Designing a nanobody against 5-keto-4-deoxy-D-glucarate aldolase

The starting design is a 124-residue nanobody (VHH) with no settled position on its target, a bacterial 5-keto-4-deoxy-D-glucarate aldolase. All structures and effects on binding here are a prediction model's estimates, presumably reasonable but never measured.

Target sequence: MSETFKQRLKSGEEVLLLITSITTGRTELEDSLALGSYDAIFIDGQHSTFSEERLEQFCSVTEDLGVPTQIRIPHTRLTYMAGRYCDFGLSSVMVPEVMEEASVDEAIEYFYYGTLGRRSWGGASRAGAKHFDTSSDQYRLEYANWWNNFGVLCVQLESVEGVTRARKFAMKEGIDYLAFGPNDLMFNLERHPGYSLKTVKECVLNVADQVKDLGVPLCWAIPTTAENRDEYRELGISVFWEGSQLNE

Starting nanobody: QVQLQESGGGLVQAGGSLRLSCAASGRTLRIRSSGWFRQAPGKEREFVAAVSIFFGFTYYADSVKGRFTISRDNAKNTVFLQMNSLKPEDTAVYYCAGANGLKDASDPDSWDYWGKGTQVTVSS

Modelled complex:
């Protein structure tokens, strides 16, 4: 049975993320989580303010609630910070605006421990750490192996370069899924009138074809509702965002 | 409204095995951790085993490690406790528990939902 966020992504089952603010309190989170079957909580560090202290506090709450947390980091150039952000209790990172393989390589290097990557060892707030015997001389290796099989790494496609290279990104060991940034992709397509694909829909279909044999799912990184998902499923999308259903 | 219902209890000889089941119904989306406690007459309810969806970890009381196995069938909203190498000291009413989140599996106050219990009796 697929039980973790990473395992459900690998199984090809539909995955749903709850979109919320880093300032949302425990009670509201509990109530929101009760209204849907969410695999993870998503917070946006790119277009919303946050502090590392608030991130650590938020992740402590979500870990107590039994739900992994993903952040979209502020910028592609901060990919080297992925491991640091995970030291505050994150289970997952989305890297925005990925245009080249070097950015994917950097994400893997800083998100995973050896031998897959080179994430630095340390910190008291790492996700899941309280479930390990921290006095064991095997702790470092047991945690690292667990993390490399638990943590979820996503890269976001929002340019003609990203669409063109999507298969190359998906083939790299450690990439769990690809996400579309549809509005920024639309802007980018408008700046590239010579590109062979003219619409976001064409780009989604093209990427789905590029990766169909790799088992790497695709995400529509805009909130959806149960009523409007079918058109995206027909394009090959299986990872969705949803806002809180409280007060609907 | 979450309802938990245990089954599979009974009488078994020492050294034998028994499998308990706990079916959840109602608003089961609120259950992210499942566990088992037990209570012998005149004693406080004690932790036996737990499983958390969050990181896929299982937890066991020292007295049952290596003998008991907790597992979960997510499609059926059912948790199981496989009890092997049973001892007379394992005699108790076994309670299924569920939680929305879990800070300390061994603390009964960390659990939000409880079943009515099923009797396990191990004869010598």
């Amino acid at each position: 049975m697929s039980e973790t966020f990473k395992q459900r992504l690998k199984s090809g089952e539909e995955v749903l993320l709850l979109i919320t603010s880093i300032t949302t309190g425990r009670t509201e989170l509990e109530d929101s989580l009760a209204l849907g079957s969410y695999d993870a909580i998503f917070i946006d560090g790119q277009h919303s303010t946050f502090s590392e202290e608030r991130l650590e506090q938020f992740c402590s709450v979500t870990e107590d609630l039994g739900v992994p947390t993903q952040i979209r980091i502020p910028h592609t150039r901060l990919t080297y910070m992925a491991g640091r952000y995970c030291d505050f209790g994150l289970s997952s990172v989305m890297v925005p605006e990925v245009m080249e393989e070097a950015s994917v390589d950097e994400a893997i290097e800083y998100f995973y421990y050896g031998t897959l990557g080179r994430r630095s060892w340390g910190g008291a707030s790492r996700a899941g750490a309280k479930h390990f015997d921290t006095s064991s001389d095997q702790y470092r290796l047991e945690y690292a192996n667990w993390w490399n099989n638990f943590g979820v790494l996503c890269v976001q496609l929002e340019s003609v370069e990203g669409v063109t290279r999507a298969r190359k990104f998906a083939m790299k060991e450690g990439i769990d899924y690809l996400a579309f940034g549809p509005n920024d992709l639309m802007f980018n397509l408008e700046r590239h009138p010579g590109y062979s694909l003219k619409t976001v829909k064409e780009c989604v279909l093209n990427v789905a074809d590029q990766v169909k044999d790799l088992g790497v799912p695709l995400c529509w990184a805009i909130p959806t509702t149960a009523e409007n998902r079918d058109e995206y499923r027909e394009l090959g999308i299986s990872v969705f965002w949803e806002g809180s259903q409280l007060n609907e | 409204q979450v309802q938990l219902q245990e089954s599979g209890g009974g009488l078994v000889q020492a050294g034998g095995s028994l499998r308990l089941s706990c079916a959840a119904s109602g608003r089961t989306l609120r259950i992210r951790s499942s566990g088992w406690f037990r209570q012998a007459p005149g004693k406080e309810r004690e932790f036996v085993a737990a499983v958390s969806i969050f990181f896929g970890f299982t937890y066991y009381a020292d007295s049952v490690k290596g003998r008991f196995t907790i597992s979960r069938d997510n499609a059926k909203n059912t948790v199981f406790l496989q009890m092997n190498s049973l001892k007379p000291e394992d005699t108790a009413v076994y309670y299924c528990a569920g939680a929305n989140g879990l800070k300390d599996a061994s603390d009964p106050d960390s659990w939000d939902y409880w079943g009515k219990g099923t009797q396990v009796t191990v004869s010598s």

Numbering runs sequentially along each chain and follows no antibody scheme. Each round mutates the incumbent, the best nanobody so far.

1. G56S and Y59R alter CDR2, adding a small hydroxyl side chain and trading a ring for a positive charge. Neither original residue has contacts we can trust. The variant scores below the starting design, which remains the incumbent. Its placement is also uncertain, so contacts cannot explain the loss.

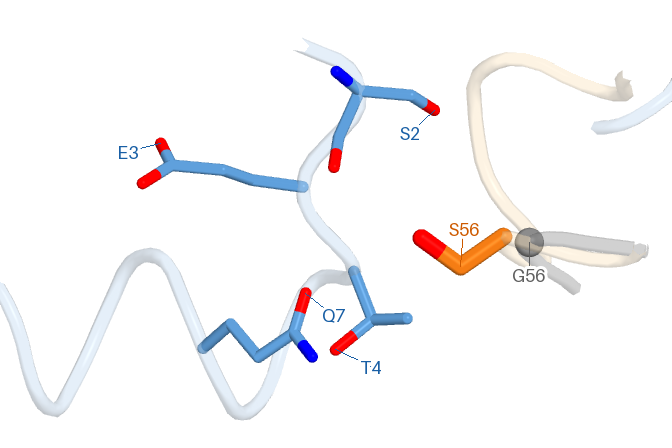
G56S near target S2, E3, T4 and Q7, with the old side chain in gray, the new one in orange and target residues in blue. These views use one predicted model apiece and draw its polar contacts as dashes; some don't hold up in repeat predictions, and the text doesn't count them.

2. F55R replaces a CDR2 ring, whose partners are likewise unknown, with a flexible cation. Predicted binding is weaker, and F55 stays. The nanobody still has no reliable position from which to infer a cause.

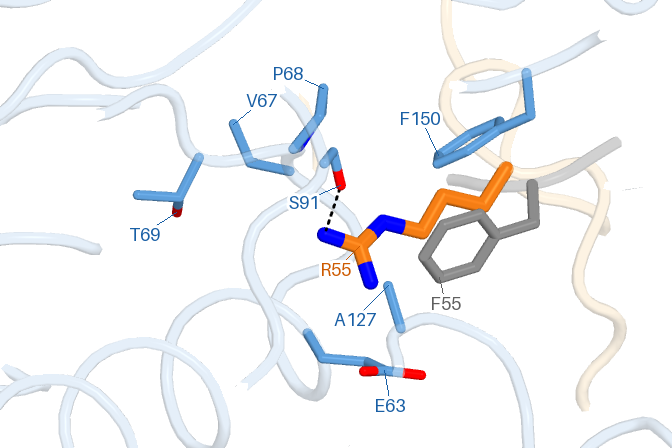
F55R with target E63, V67, P68 and F150.

3. N100G removes a CDR3 side chain that has no assignable contacts. The result is a large predicted gain, and this variant becomes the incumbent. The nanobody now adopts a definite pose, with G100 grazing target D64, L65 and G66. Since glycine offers so little surface, it probably helps by making room or by letting the loop bend toward the target.

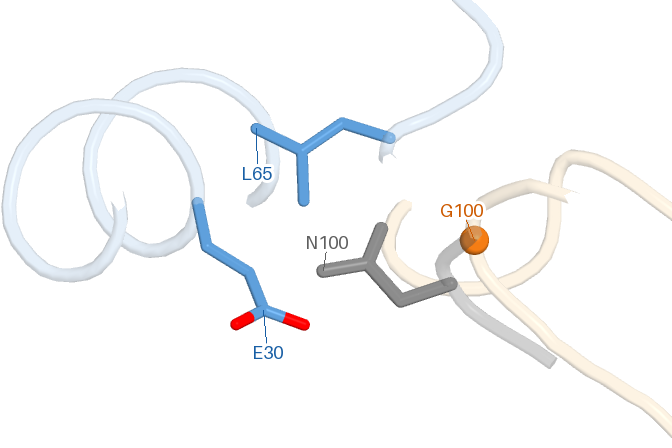
N100G with target E30 and L65.

4. L29I and G100I introduce two beta-branched side chains. In the incumbent, CDR1's L29 rests against target A34, G36 and S37, while G100 skims target residues 64 to 66. Predicted affinity decreases sharply, and both mutations are dropped. The pose becomes uncertain again. Renewed bulk at position 100 is a plausible cause given round 3, although L29I may contribute.

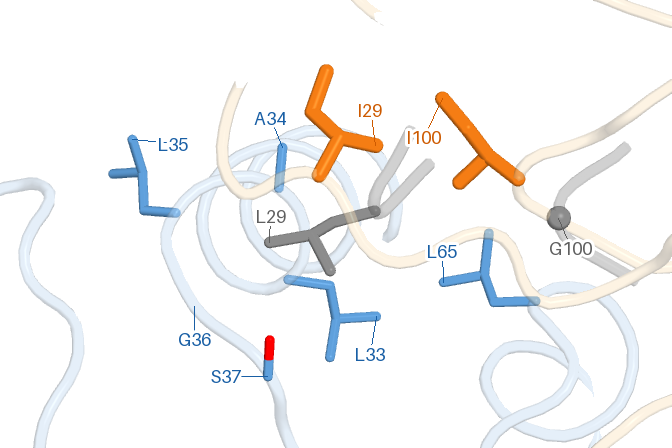
L29I and G100I with target A34, G36, S37 and L65.

5. F54N and F57Y make two CDR2 positions more polar. F54 lies against target P68, and F57 against target G128, H131, F132 and W146. The pair scores far below the incumbent. No dependable placement remains. Removing one ring and adding a hydroxyl to the other may disturb nonpolar packing, but the two effects cannot be separated.

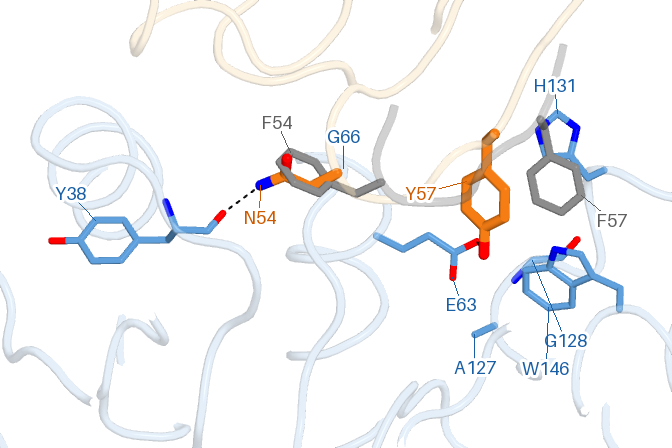
F54N and F57Y with target Y38, G66, G128, H131 and W146.

6. G101P changes a CDR3 glycine whose backbone hydrogen-bonds to the backbone of target D64. This variant is expected to be a much weaker binder, so G101 stays. The nanobody loses its defined pose. Proline lacks an amide hydrogen and restricts backbone angles, and either property could prevent this close pairing of main chains.

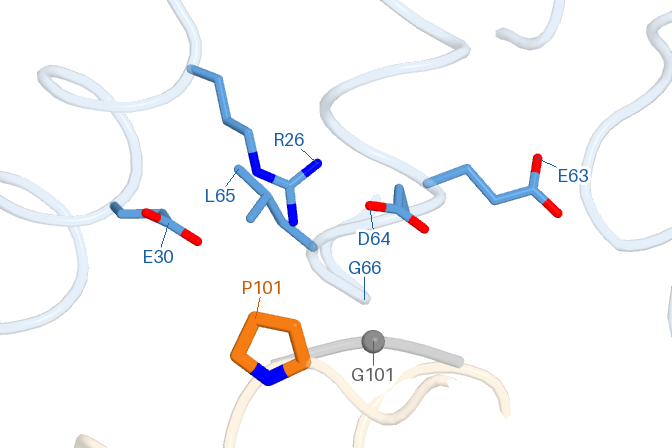
G101P with target E63, D64, L65 and G66.

7. L29I and F54Y reshape the leucine that touches target A34, G36 and S37 and add a hydroxyl to the ring on target P68. The outcome is a predicted loss, and neither is kept. I29 reaches only A34. Y54 holds P68 and adds target D39, but the neighboring binder residue F55 loses its packing and backbone hydrogen bond with target W146. The losses apparently outweigh the added contact, showing how even conservative substitutions can disturb a neighbor.

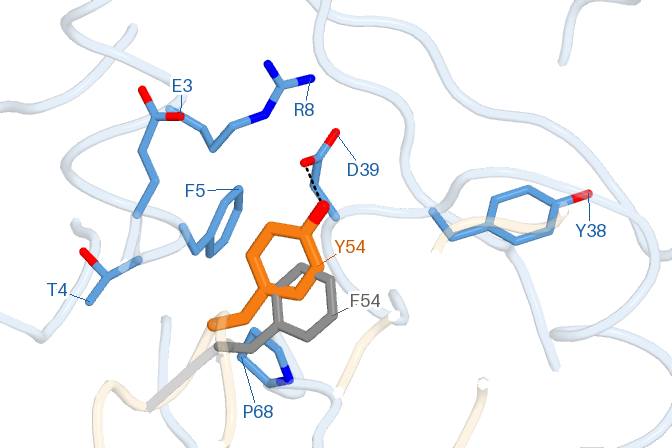
F54Y with target R8, Y38, D39 and P68.

8. L29F and G101S enlarge the leucine beside target A34, G36 and S37 and the glycine bonded to target D64. Predicted binding is far weaker, and the incumbent stands. The variant cannot be placed reliably. Crowding at either site is possible, as is the loss of a backbone shape that glycine permits.

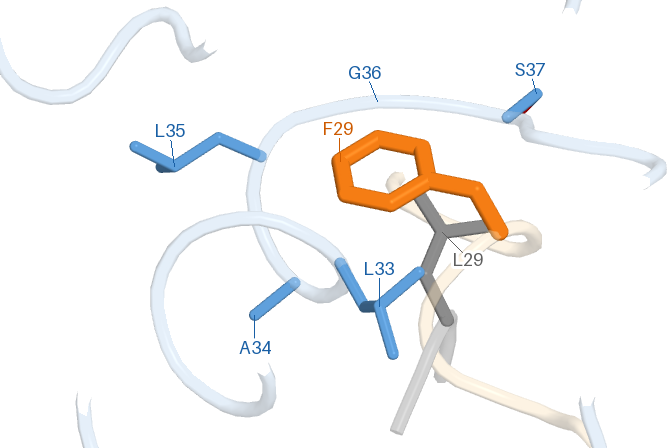
L29F with target L33, A34, L35, G36 and S37.

9. I53S and G101E change a CDR2 residue that brushes target S2, E3 and T4, along with the glycine paired with target D64. A large predicted loss follows, and both are discarded. There is no trustworthy pose to inspect. Glutamate could be repelled by target E63 and D64, but a need for glycine would account for all three replacements at 101. Only proline, however, is tested alone.

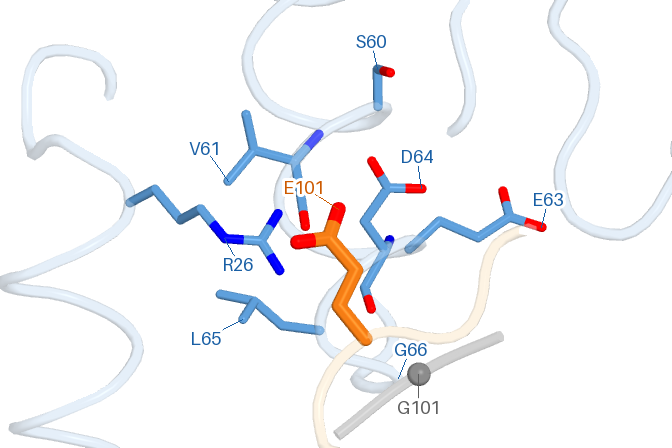
G101E, laid onto the earlier design's pose, with target R26, E63, D64 and L65.

10. R32L and K103E remove two positive charges. CDR1's R32 hydrogen-bonds to the backbone of target L65 and lies along G66 and V67, while CDR3's K103 forms a salt bridge with target D64. Predicted affinity decreases greatly, so both originals stay. The binding position is no longer clear. Leucine's side chain cannot donate the hydrogen bond, and glutamate would face another acid, so either change could be responsible.

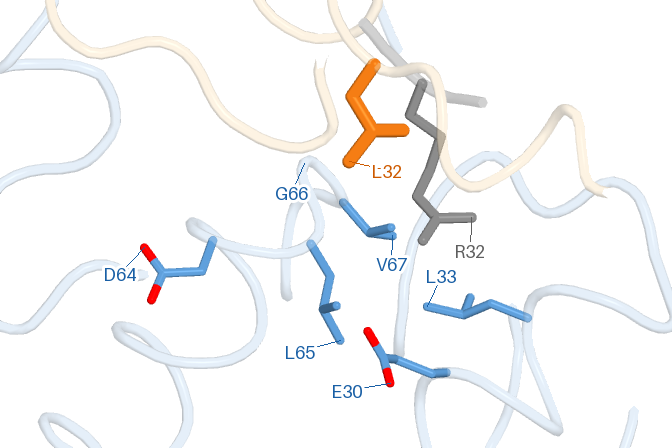
R32L with target L33, L65, G66 and V67.

11. R32K keeps the charge but removes the guanidinium group from the residue bonded to target L65. It scores below the incumbent and is set aside. K32 still contacts target G66 and V67, but the hydrogen bond is gone, and binder K103 loses its packing against target D64. Charge alone seems insufficient: arginine's reach and hydrogen-bonding geometry probably matter.

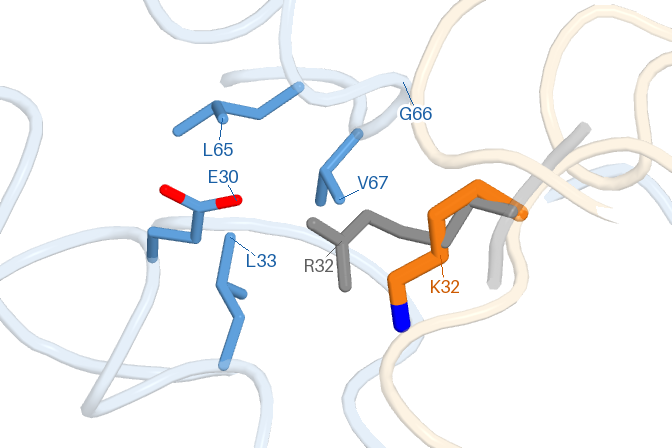
R32K with target E30, L33, L65, G66 and V67.

12. F54Y and G56V modify the ring on target P68 and a glycine in slight contact with target T4. The variant is expected to be a far weaker binder and is not retained. Y54 shifts to target G66 and V67 and bonds to the Y38 backbone, V56 meets target S2 and T4, and binder L102 gains a backbone bond to target D64. However, binder R30 loses its salt bridge to target D31, and binder F55 and R72 lose backbone bonds to target W146 and M1, respectively. The added bulk may shift the whole interface unfavorably.

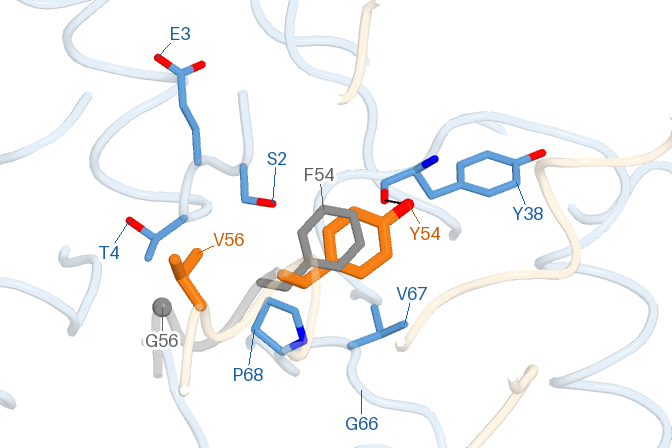
F54Y and G56V with target S2, T4, Y38, G66, V67 and P68.

13. R27M and F57M place methionine at two sites. CDR1's R27 only grazes target A34 and L35, whereas F57 sits against target G128, H131, F132 and W146. Predicted affinity increases, and both mutations enter the new incumbent. M27 just reaches A34 and M57 just reaches W146. Meanwhile binder F55 and L102 gain packing against target H131, and L102 also makes a backbone hydrogen bond to it. The benefit may come from this rearrangement or from removing the charge at 27.

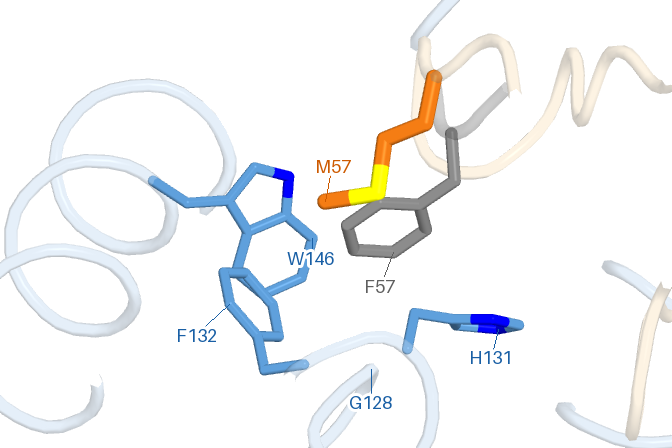
F57M with target G128, H131, F132 and W146.

14. I53W and M57F enlarge a residue lightly touching target E3 and T4 and restore the ring where methionine skims target W146. Predicted binding is stronger, and this variant takes over, with M27 retained. W53 lies against E3, and F57 recovers target G128, H131, F132 and W146. Binder R32 adds target L33 and moves its hydrogen bond from the Y38 backbone to that of L65, while binder F54 trades target G66 and V67 for D39. Broader aromatic packing is a likely reason, though neither mutation is isolated.

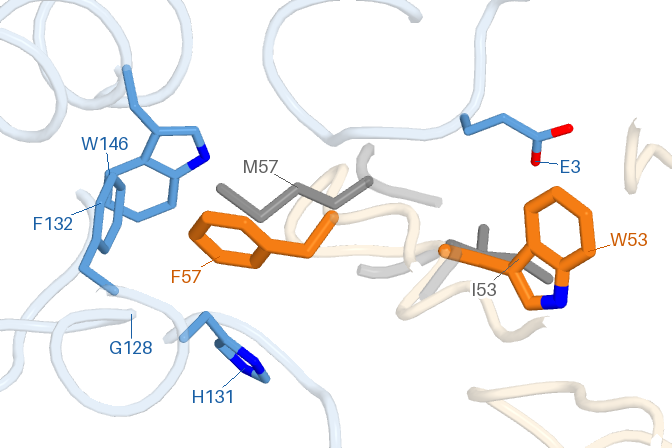
M57F and I53W with target E3, G128, H131, F132 and W146.

15. R32D reverses the charge of the residue that contacts target L33, G66 and V67 and bonds to the L65 backbone. It brings a large predicted loss, and R32 stays. D32 touches only G66. Binder L29 loses target A34 and G36, and binder R30 loses its salt bridge with target E30. Like leucine and lysine, aspartate apparently cannot reproduce arginine's bond, and its charge probably suits this acidic surface poorly.

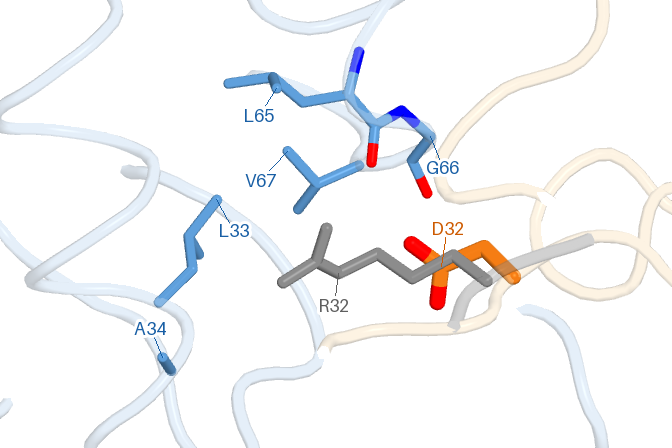
R32D with target L33, A34, L65, G66 and V67.

16. F57L and L102R replace the ring against target G128, H131, F132 and W146 and a CDR3 leucine that brushes target K130 and H131. The pair scores far below the incumbent and is dropped. L57 loses G128, while R102 hydrogen-bonds to H131. Binder F54 gains target G66 and binder K76 moves clear of the like-charged target R8, but binder F55 loses target P68 and binder K103 loses its salt bridge to target D64. These losses seem to dominate, though which mutation drives them is unclear.

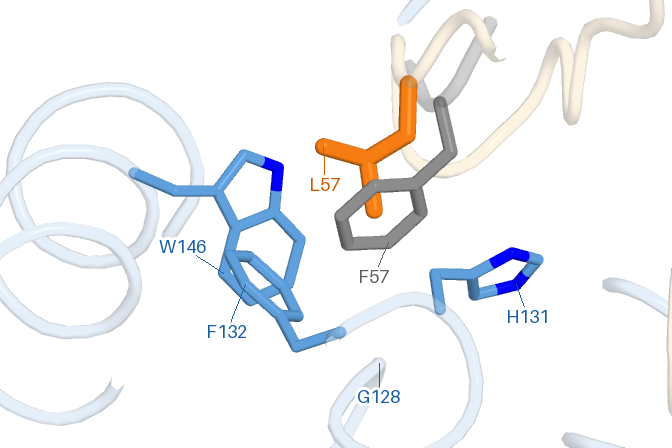
F57L with target G128, H131, F132 and W146.

The best design comes from round 14. It carries R27M, I53W and N100G, has a confidently modelled interface, and is expected to be a much stronger binder than the start.

Final nanobody: QVQLQESGGGLVQAGGSLRLSCAASGMTLRIRSSGWFRQAPGKEREFVAAVSWFFGFTYYADSVKGRFTISRDNAKNTVFLQMNSLKPEDTAVYYCAGAGGLKDASDPDSWDYWGKGTQVTVSS

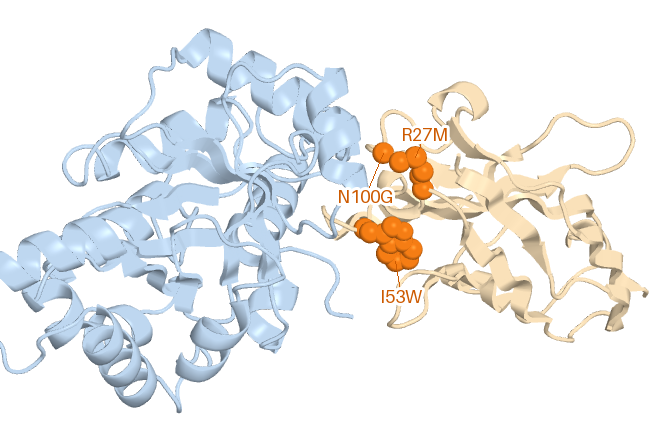
The final complex, with the target in pale blue, the binder in pale orange and the side chains changed by R27M, I53W and N100G as orange spheres.

The predictions favor a binder whose CDR3 can lie close against target D64 and L65. Glycine at 100 gives the clearest single benefit, and glycine at 101 supplies backbone hydrogen bonds to both residues. Arginine is preferred at 32, where it reaches the target's L65 backbone. Other cations meet the target's acids: binder R30 pairs with E30 and D31, binder R72 with E3, and binder K103 with D64.

In CDR2 the predictions favor aromatic side chains. Binder W53 covers target E3, F54 meets target D39 and P68, F55 spans the target from E63 and P68 to W146 and F150, and F57 and Y59 engage target H131. Position 57 may allow some latitude, since methionine appears there in one predicted gain. In CDR1, leucine at 29 fits target A34, G36 and S37, although its replacements are tested only in pairs.

The changes to avoid, on these predictions, are larger residues at 100 or 101, replacement of R32, negative charge facing target D64, and CDR2 substitutions that add a local contact while pulling F55 away from its partners.